Engineer: The target is molybdopterin converting factor subunit 1, or possibly one domain of it: MKVRILYFARLRETLSIDEETIELPERTTVETLLGILKNRHQALRRLRFLVAVNAEYASPNRGLREGDVIALFPPVSGG

The starting nanobody, numbered sequentially like the target, is: QVQLQESGGGLVQAGGSLRLSCAASGNTSSILWTGWYRQAPGKEREFVAAIFTNGAINYADSVKGRFTISRDNAKNTVYLQMNSLKPEDTAVYYCASSSKKYWGQGTQVTVSS

Predicted structure:
Amino acid sequence: MKVRILYFARLRETLSIDEETIELPERTTVETLLGILKNRHQALRRLRFLVAVNAEYASPNRGLREGDVIALFPPVSGG
Amino acid sequence: QVQLQESGGGLVQAGGSLRLSCAASGNTSSILWTGWYRQAPGKEREFVAAIFTNGAINYADSVKGRFTISRDNAKNTVYLQMNSLKPEDTAVYYCASSSKKYWGQGTQVTVSS
């Protein structure tokens, strides 16, 4: 299955990418995807961020589906 | 580019075991996960199991508890240990990597009753 990862604000700036598409096997969860992304982009390990799937907050064990859009964005800083 | 080669298929009696191997060569550092799919004649491809570079593992419900996927990083090889085999497991088993483009040739598994 293919999913689309969007990086916003500081994450986009730090990683120098705004989006990528990743082919994943079935039964992949948000938690597994985040682990893969942190191995692929090690700078993510030291950034704080929130995760939404199709514009909704998602639990770590939520299963991903073909065509899902996963948004990574920073929490409100300074506040 | 990545090349995958499956091996280990064969004919086995129901209740028996087989171990499949998927040897990877080429640009293996780009692999995020390696997995197994299977296809019986006249049926759609079915997901079986996958192992990710960070150690996470996915199984299809139909094989949970019977099949075990593992990896030997020194050999760039992923294994599928298939126990308690059933006639329903009869299929050509394909190894795949993080892209559909990296399918292997397939290895036949036949489980007789």
């Amino acid at each position: 299955m293919k999913v689309r990862i969007l990086y916003f604000a500081r994450l986009r700036e730090t990683l120098s990418i705004d989006e990528e598409t990743i082919e994943l096997p079935e039964r992949t969860t948000v938690e597994t995807l985040l682990g893969i992304l942190k191995n692929r982009h090690q700078a993510l390990r030291r950034l704080r961020f929130l995760v939404a799937v199709n514009a909704e907050y998602a639990s770590p064990n939520r299963g991903l589906r073909e065509g899902d859009v996963i948004a990574l964005f920073p929490p409100v800083s300074g506040g | 580019q990545v090349q995958l080669q499956e091996s280990g298929g064969g004919l086995v009696q129901a209740g028996g075991s087989l171990r499949l191997s998927c040897a990877a060569s080429g640009n293996t550092s780009s692999i995020l996960w390696t997995g197994w799919y299977r296809q019986a004649p006249g049926k759609e491809r079915e997901f079986v199991a996958a192992i990710f570079t960070n150690g996470a593992i996915n199984y299809a419900d139909s094989v949970k508890g019977r099949f075990t996927i593992s990896r030997d990083n020194a050999k760039n090889t992923v294994y599928l240990q298939m126990n308690s085999l059933k006639p329903e497991d009869t299929a050509v088993y394909y190894c795949a990597s993080s892209s559909k483009k990296y399918w292997g040739q397939g290895t036949q598994v036949t489980v007789s009753s």

Analyst: All structures and outcomes here are computed predictions, and none has been checked by experiment.

Engineer: The first trial changes the binder's Thr53 to Ser in CDR2, where it grazes the target's Ile36 and Asn39. What happens?

Analyst: The modelled interface deteriorates, and no reliable pose emerges. Serine lacks threonine's methyl group, which may help shape the loop. The starting design remains the parent, the best so far.

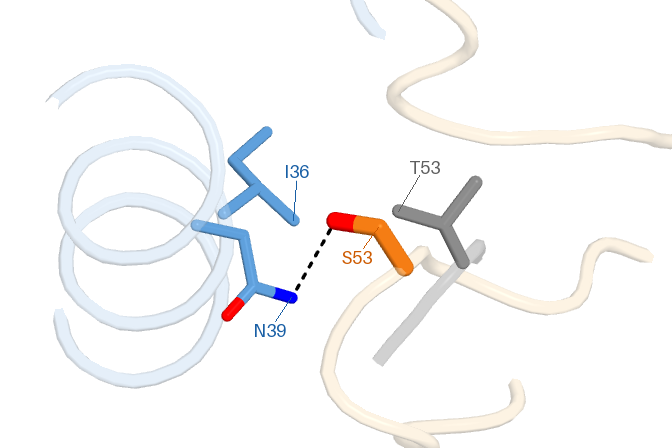
Thr53 to Ser near target Ile36 and Asn39, with the old side chain gray, the new one orange and target residues blue. The close-ups each come from a single predicted structure, whose polar contacts are dashed; the discussion ignores those that don't recur across predictions.

Engineer: What about Leu32 to Phe in CDR1? The leucine rests against target Ile36.

Analyst: Again the modelled interface deteriorates, leaving the binder's placement uncertain. A rigid ring may be too bulky beside that helix.

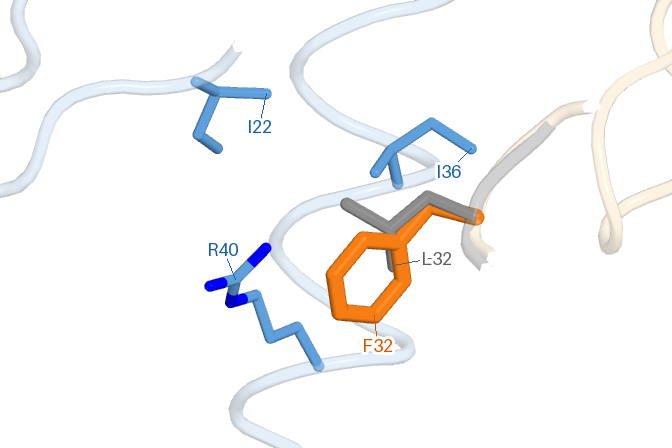
Leu32 to Phe, overlaid on the parent's pose, with target Ile22, Ile36 and Arg40.

Engineer: Phe52 in CDR2 lies against the target's Pro25, Thr28, Thr32 and Ile36. How does Phe52 to Ser fare?

Analyst: The modelled interface deteriorates sharply, with no dependable pose. A small polar side chain presumably cannot cover the largely nonpolar patch that the ring spans between loop and helix.

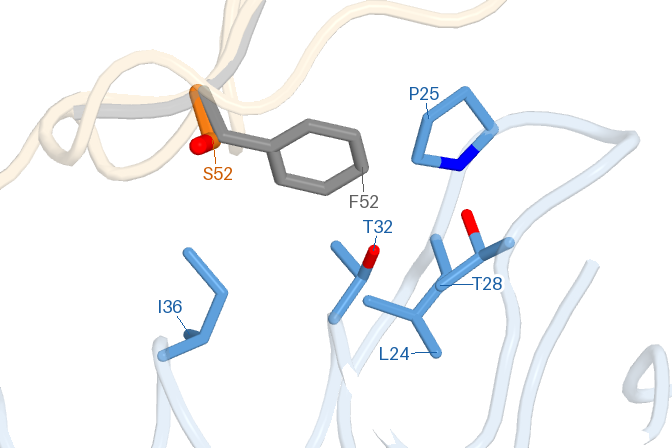
Phe52 to Ser, overlaid on the parent's pose, with target Leu24, Pro25, Thr28, Thr32 and Ile36.

Engineer: And Tyr59 to Trp, at a CDR2 position that only brushes target Arg27?

Analyst: The modelled interface improves, so this becomes the parent. Tryptophan also just brushes Arg27, and the contacts don't explain the gain.

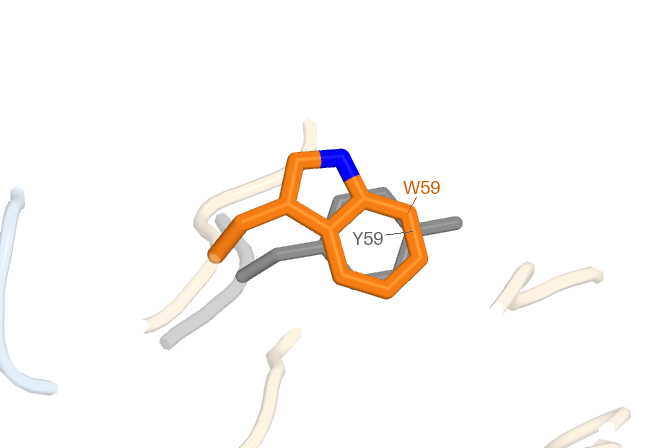
Tyr59 to Trp, with no target residue close enough to draw.

Engineer: Ala56 in CDR2 makes slight contact with target Thr32. What does Ala56 to Phe do?

Analyst: The modelled interface deteriorates, although the ring now lies against target Glu31 and Thr32. Its bulk may disturb how the loop sits.

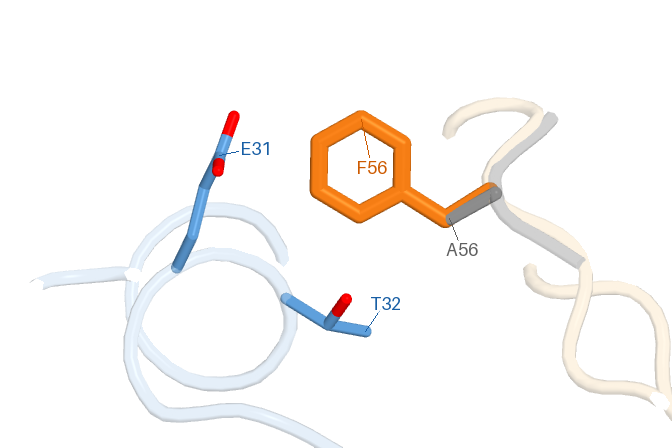
Ala56 to Phe beside target Glu31 and Thr32.

Engineer: And Ala56 to Ser, at that same light contact?

Analyst: Here too the modelled interface deteriorates. Serine still only grazes target Thr32, so its hydroxyl may add polarity without finding a partner.

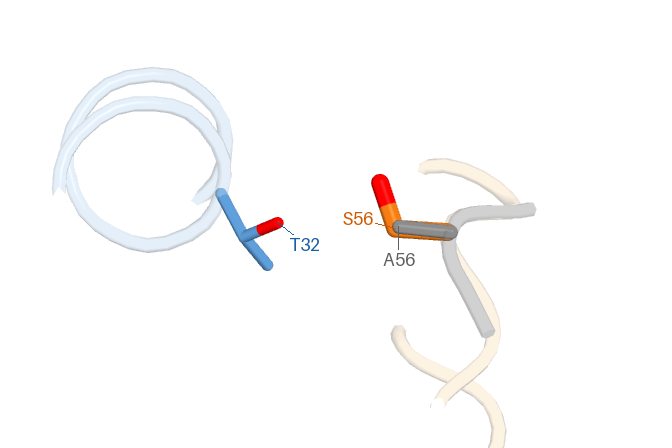
Ala56 to Ser beside target Thr32.

Engineer: Ala50 in CDR2 sits against target Pro25. What comes of Ala50 to Thr?

Analyst: The modelled interface holds about level, and the parent stays. Threonine keeps the Pro25 contact. The binder's Thr53 backbone gains a hydrogen bond to target Asn39, and its Asn54 meets target Gly35. Its Asn58 trades a hydrogen bond with target Thr28 for one with the Arg27 backbone. These shifts may cancel out.

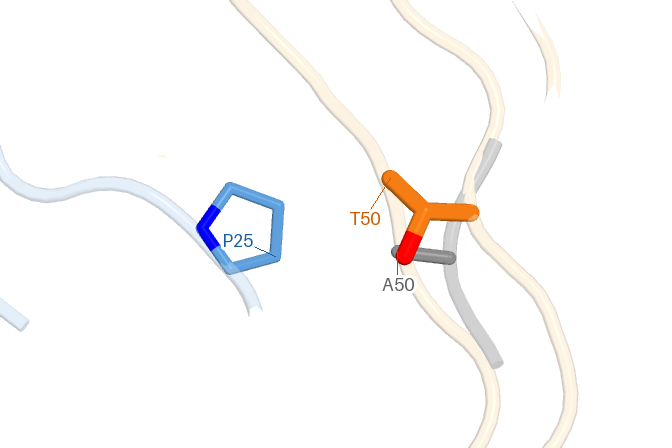
Ala50 to Thr beside target Pro25.

Engineer: What about Ala56 to Gln, back where alanine skims target Thr32?

Analyst: The modelled interface deteriorates, even with glutamine pressed against Thr32. All three replacements are larger than alanine, which suggests that this spot favors a very small side chain.

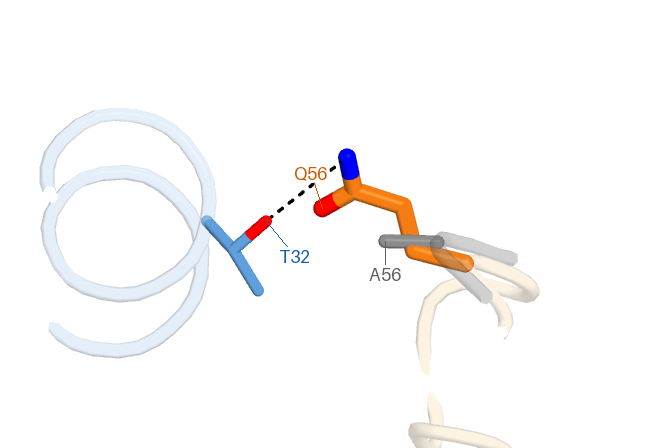
Ala56 to Gln beside target Thr32.

Engineer: Lys101 in CDR3 lies against target Glu23 and forms a salt bridge with it, but is also near the target's like-charged Lys2. What follows from Lys101 to Asp?

Analyst: The modelled interface improves, and the substitution joins Trp59 in the parent. Aspartate gives up the salt bridge and sits near the negative Glu23, but the binder's Ser99 and Lys100 backbone both gain hydrogen bonds to that glutamate. Those bonds, with relief of the repulsion from Lys2, probably outweigh the cost.

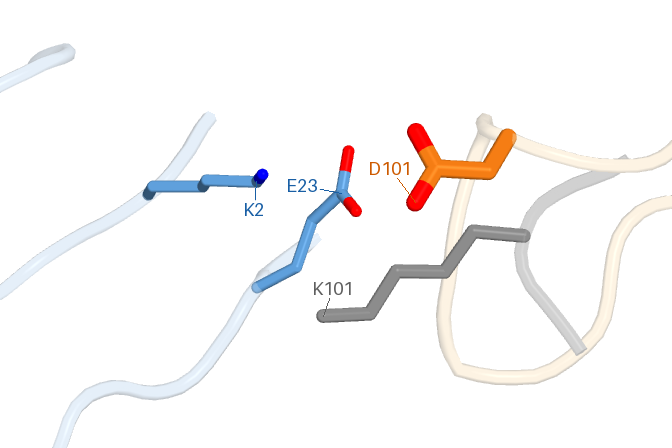
Lys101 to Asp with target Lys2 and Glu23.

Engineer: Next door, Lys100 rests on target Glu23, bonds to it through the backbone and forms a salt bridge with target Glu26. How about Lys100 to Thr?

Analyst: There is a large deterioration in the modelled interface, and no trustworthy pose. Threonine is short and neutral, so it likely can neither stretch along Glu23 nor pair with Glu26.

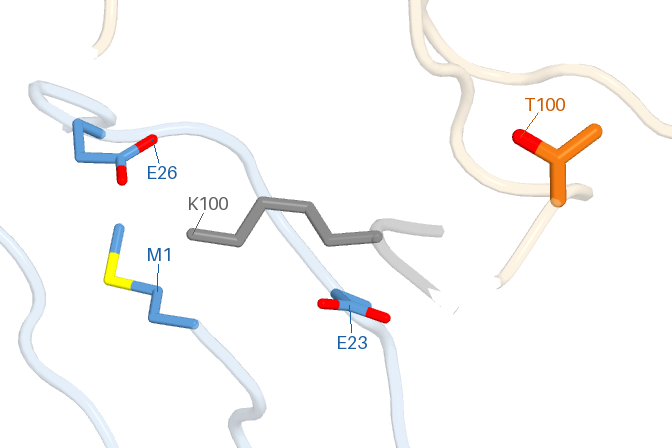
Lys100 to Thr, overlaid on the parent's pose, with target Met1, Glu23 and Glu26.

Engineer: What does Leu32 to Ile do, where leucine meets target Ile36?

Analyst: The modelled interface is essentially unchanged, so the parent keeps leucine. Isoleucine makes the same contact. Given the phenylalanine result, an aliphatic side chain of this size seems to fit best.

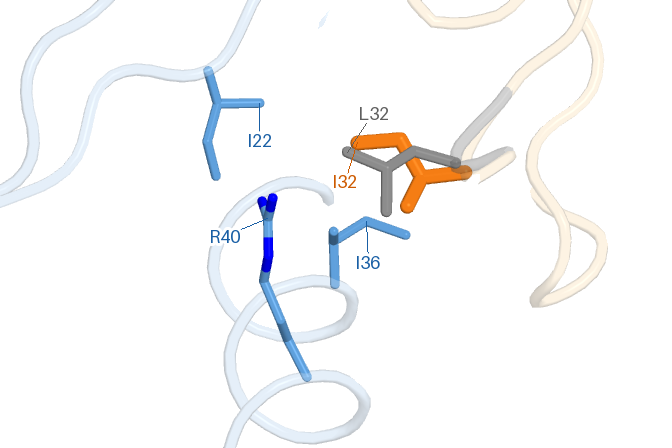
Leu32 to Ile with target Ile22, Ile36 and Arg40.

Engineer: Trp33 in CDR1 covers target Glu23, Leu24 and Pro25 and hydrogen-bonds to the Glu23 backbone. What happens with Trp33 to Phe?

Analyst: The modelled interface deteriorates severely, and the binder has no convincing placement. Phenylalanine offers a smaller surface and lacks the indole NH that can donate a hydrogen bond. Either loss could matter.

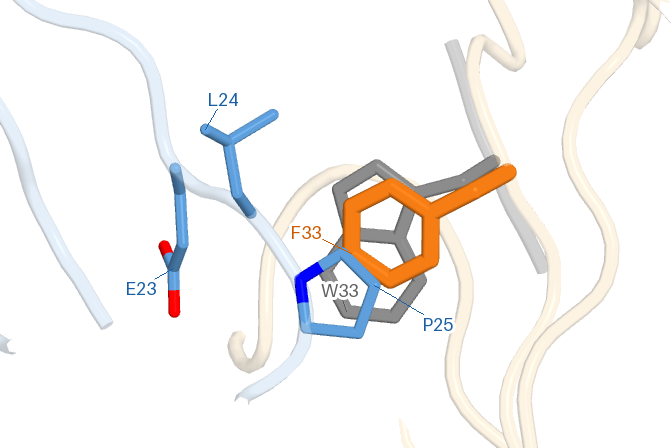
Trp33 to Phe, overlaid on the parent's pose, with target Glu23, Leu24 and Pro25.

Engineer: And Ser98 to Asn in CDR3? The serine hardly reaches target Glu23.

Analyst: The modelled interface stays much the same, and the parent stands. Asparagine is equally peripheral, which probably explains the tolerance, though the binder's Asn54 loses its packing against target Ile36.

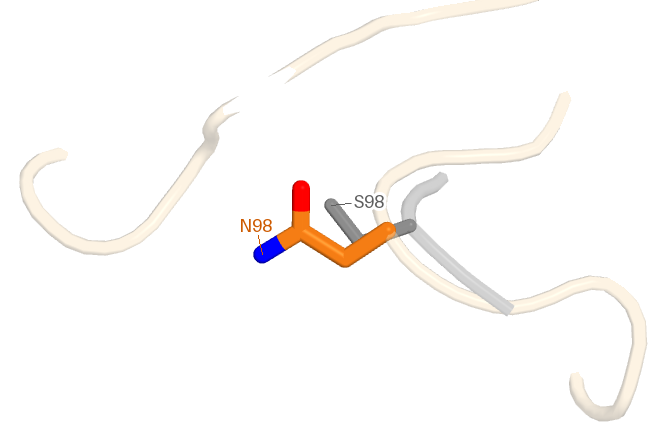
Ser98 to Asn, with no target residue close enough to draw.

Engineer: In this parent, Thr53 just grazes target Ile36. How does Thr53 to Val fare?

Analyst: The modelled interface deteriorates. Valine brushes target Ile36 and Asn39, while the binder's Asn54 comes off Ile36. Serine keeps threonine's hydroxyl and valine its branched shape, yet neither suffices, so the loop may need both features.

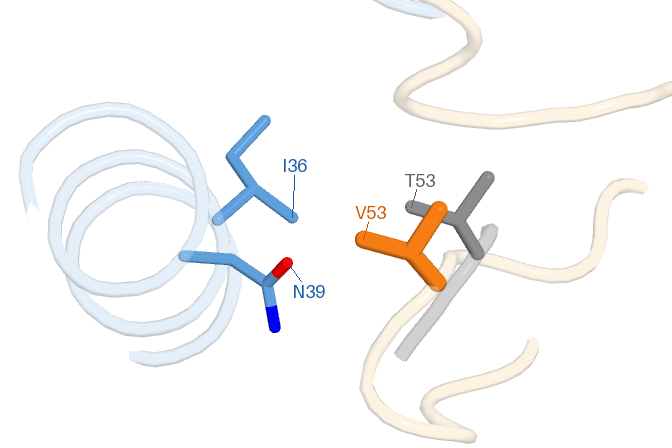
Thr53 to Val near target Ile36 and Asn39.

Engineer: Ser99 in CDR3 hydrogen-bonds to target Glu23. What about Ser99 to Gly?

Analyst: The modelled interface deteriorates greatly. Glycine makes no lasting contact, and the binder's Lys100 loses its backbone bond and packing with target Glu23, along with its salt bridge to Glu26. Removing the hydroxyl and loosening the backbone probably unseats this stretch of the loop.

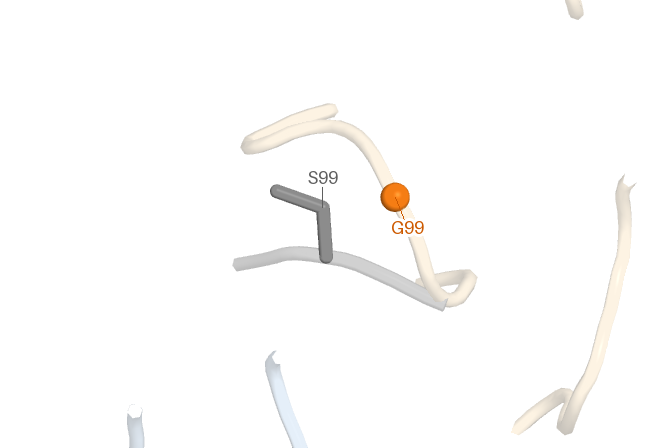
Ser99 to Gly, with the parent overlaid on the new pose and no target residue close enough to draw.

Engineer: What does Trp33 to Tyr do, where the indole spans target Glu23 to Pro25 and bonds to the backbone?

Analyst: It brings a steep deterioration of the modelled interface, with no settled pose. Tyrosine can donate a hydrogen bond, but from a different position on a smaller ring. Both substitutions here point to a need for tryptophan's particular shape.

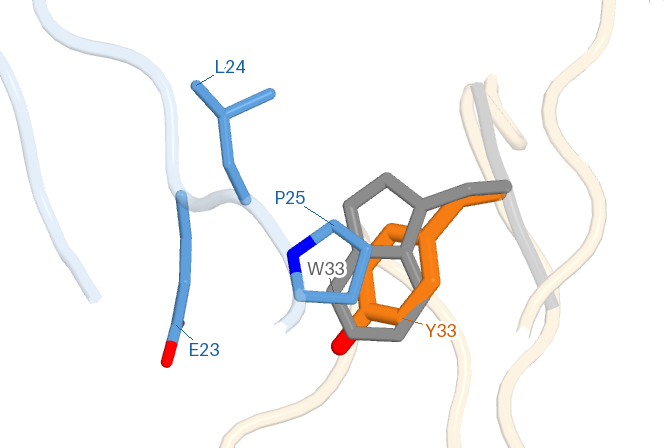
Trp33 to Tyr, overlaid on the parent's pose, with target Glu23, Leu24 and Pro25.

Engineer: Trp59 has only a glancing contact with target Arg27. What if we reverse it, Trp59 to Tyr?

Analyst: The modelled interface deteriorates, consistent with the earlier trial. Tyrosine grazes Arg27 too. In the binder's framework, Phe47 gains packing with target Pro25 and Tyr37 loses it with target Glu26, hinting at an indirect effect on how the binder sits.

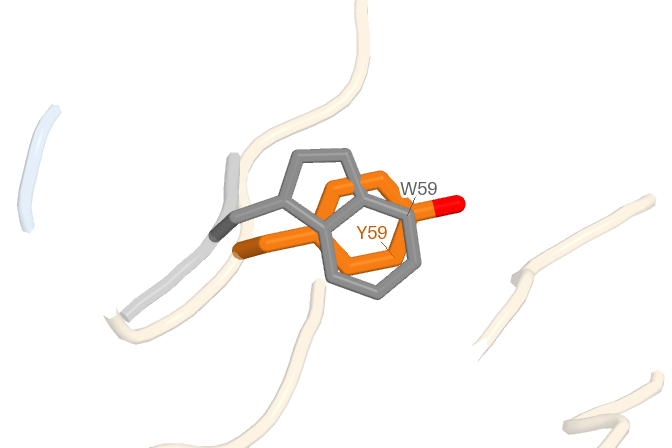
Trp59 to Tyr, with no target residue close enough to draw.

Engineer: And Trp59 to Ile, at the same glancing contact?

Analyst: The modelled interface deteriorates as well. Isoleucine's backbone hydrogen-bonds to target Arg27, and the binder's Phe47 again meets target Pro25, so the contacts don't account for the decline. Tryptophan stays.

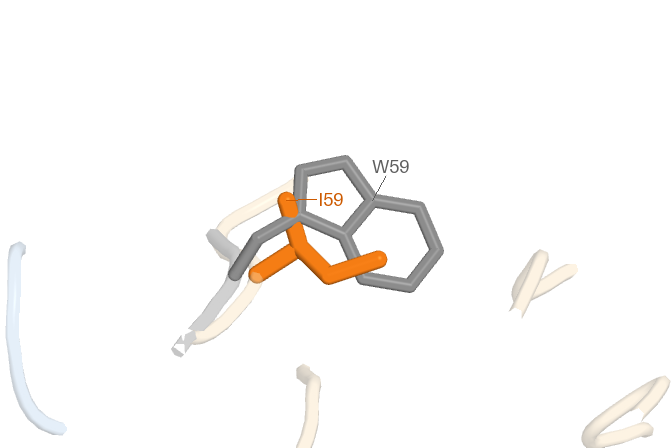
Trp59 to Ile, with no target residue close enough to draw.

Engineer: Asn54 in CDR2 lies against target Ile36. What comes of Asn54 to Ile?

Analyst: With this substitution the modelled interface improves, and it is carried forward. Isoleucine nestles against the target's Gly35, Ile36 and Asn39, and the binder's Ala56 settles onto target Thr32. A branched hydrophobic side chain likely suits this helix face, where glycine leaves room beside the nonpolar Ile36.

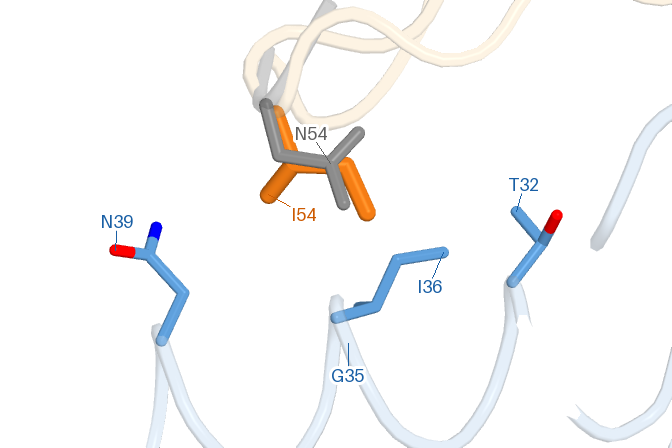
Asn54 to Ile with target Thr32, Gly35, Ile36 and Asn39.

Engineer: Which design is best overall?

Analyst: The one combining Tyr59 to Trp, Lys101 to Asp and Asn54 to Ile. Its modelled interface improves greatly on the start, though the prediction carries only moderate confidence.

Its sequence is: QVQLQESGGGLVQAGGSLRLSCAASGNTSSILWTGWYRQAPGKEREFVAAIFTIGAINWADSVKGRFTISRDNAKNTVYLQMNSLKPEDTAVYYCASSSKDYWGQGTQVTVSS

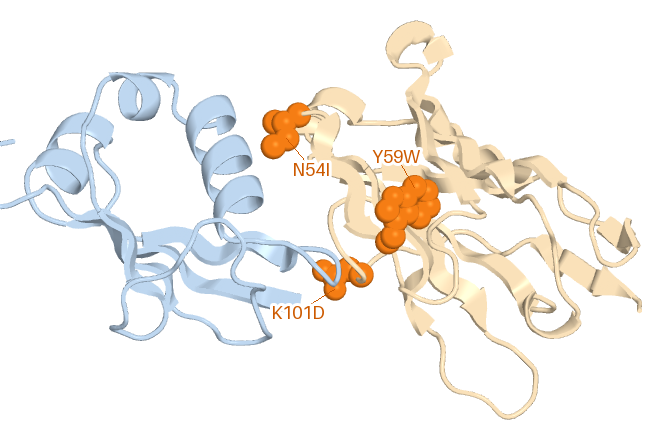
The final complex, with the target pale blue, the binder pale orange and the substituted side chains as orange spheres.

Engineer: So what does this target want from a binder?

Analyst: The predictions favor an aromatic core, with the binder's Trp33 along target Glu23 to Pro25 and its Phe52 bridging Pro25 and the helix. Around target Ile36 they favor aliphatic side chains: leucine or isoleucine at binder position 32, and isoleucine at 54. The target's acidic Glu23 and Glu26 suit the binder's Ser99 hydroxyl and long, positive Lys100, with aspartate preferred over lysine at 101.

The binder's Tyr37, Phe47, Asn58 and Asp61 engage the target's Glu26 to Thr28 loop, including a salt bridge from Asp61 to Arg27, but no trial varies them. Threonine at binder position 53 and tryptophan at 59 are preferred despite little side-chain contact, while 50 and 98 tolerate the modest changes tried.

The predictions argue against shrinking the binder's Trp33 or Phe52, stripping Ser99 or Lys100 of their polar groups, putting a ring at 32, or enlarging Ala56, even when that adds contact.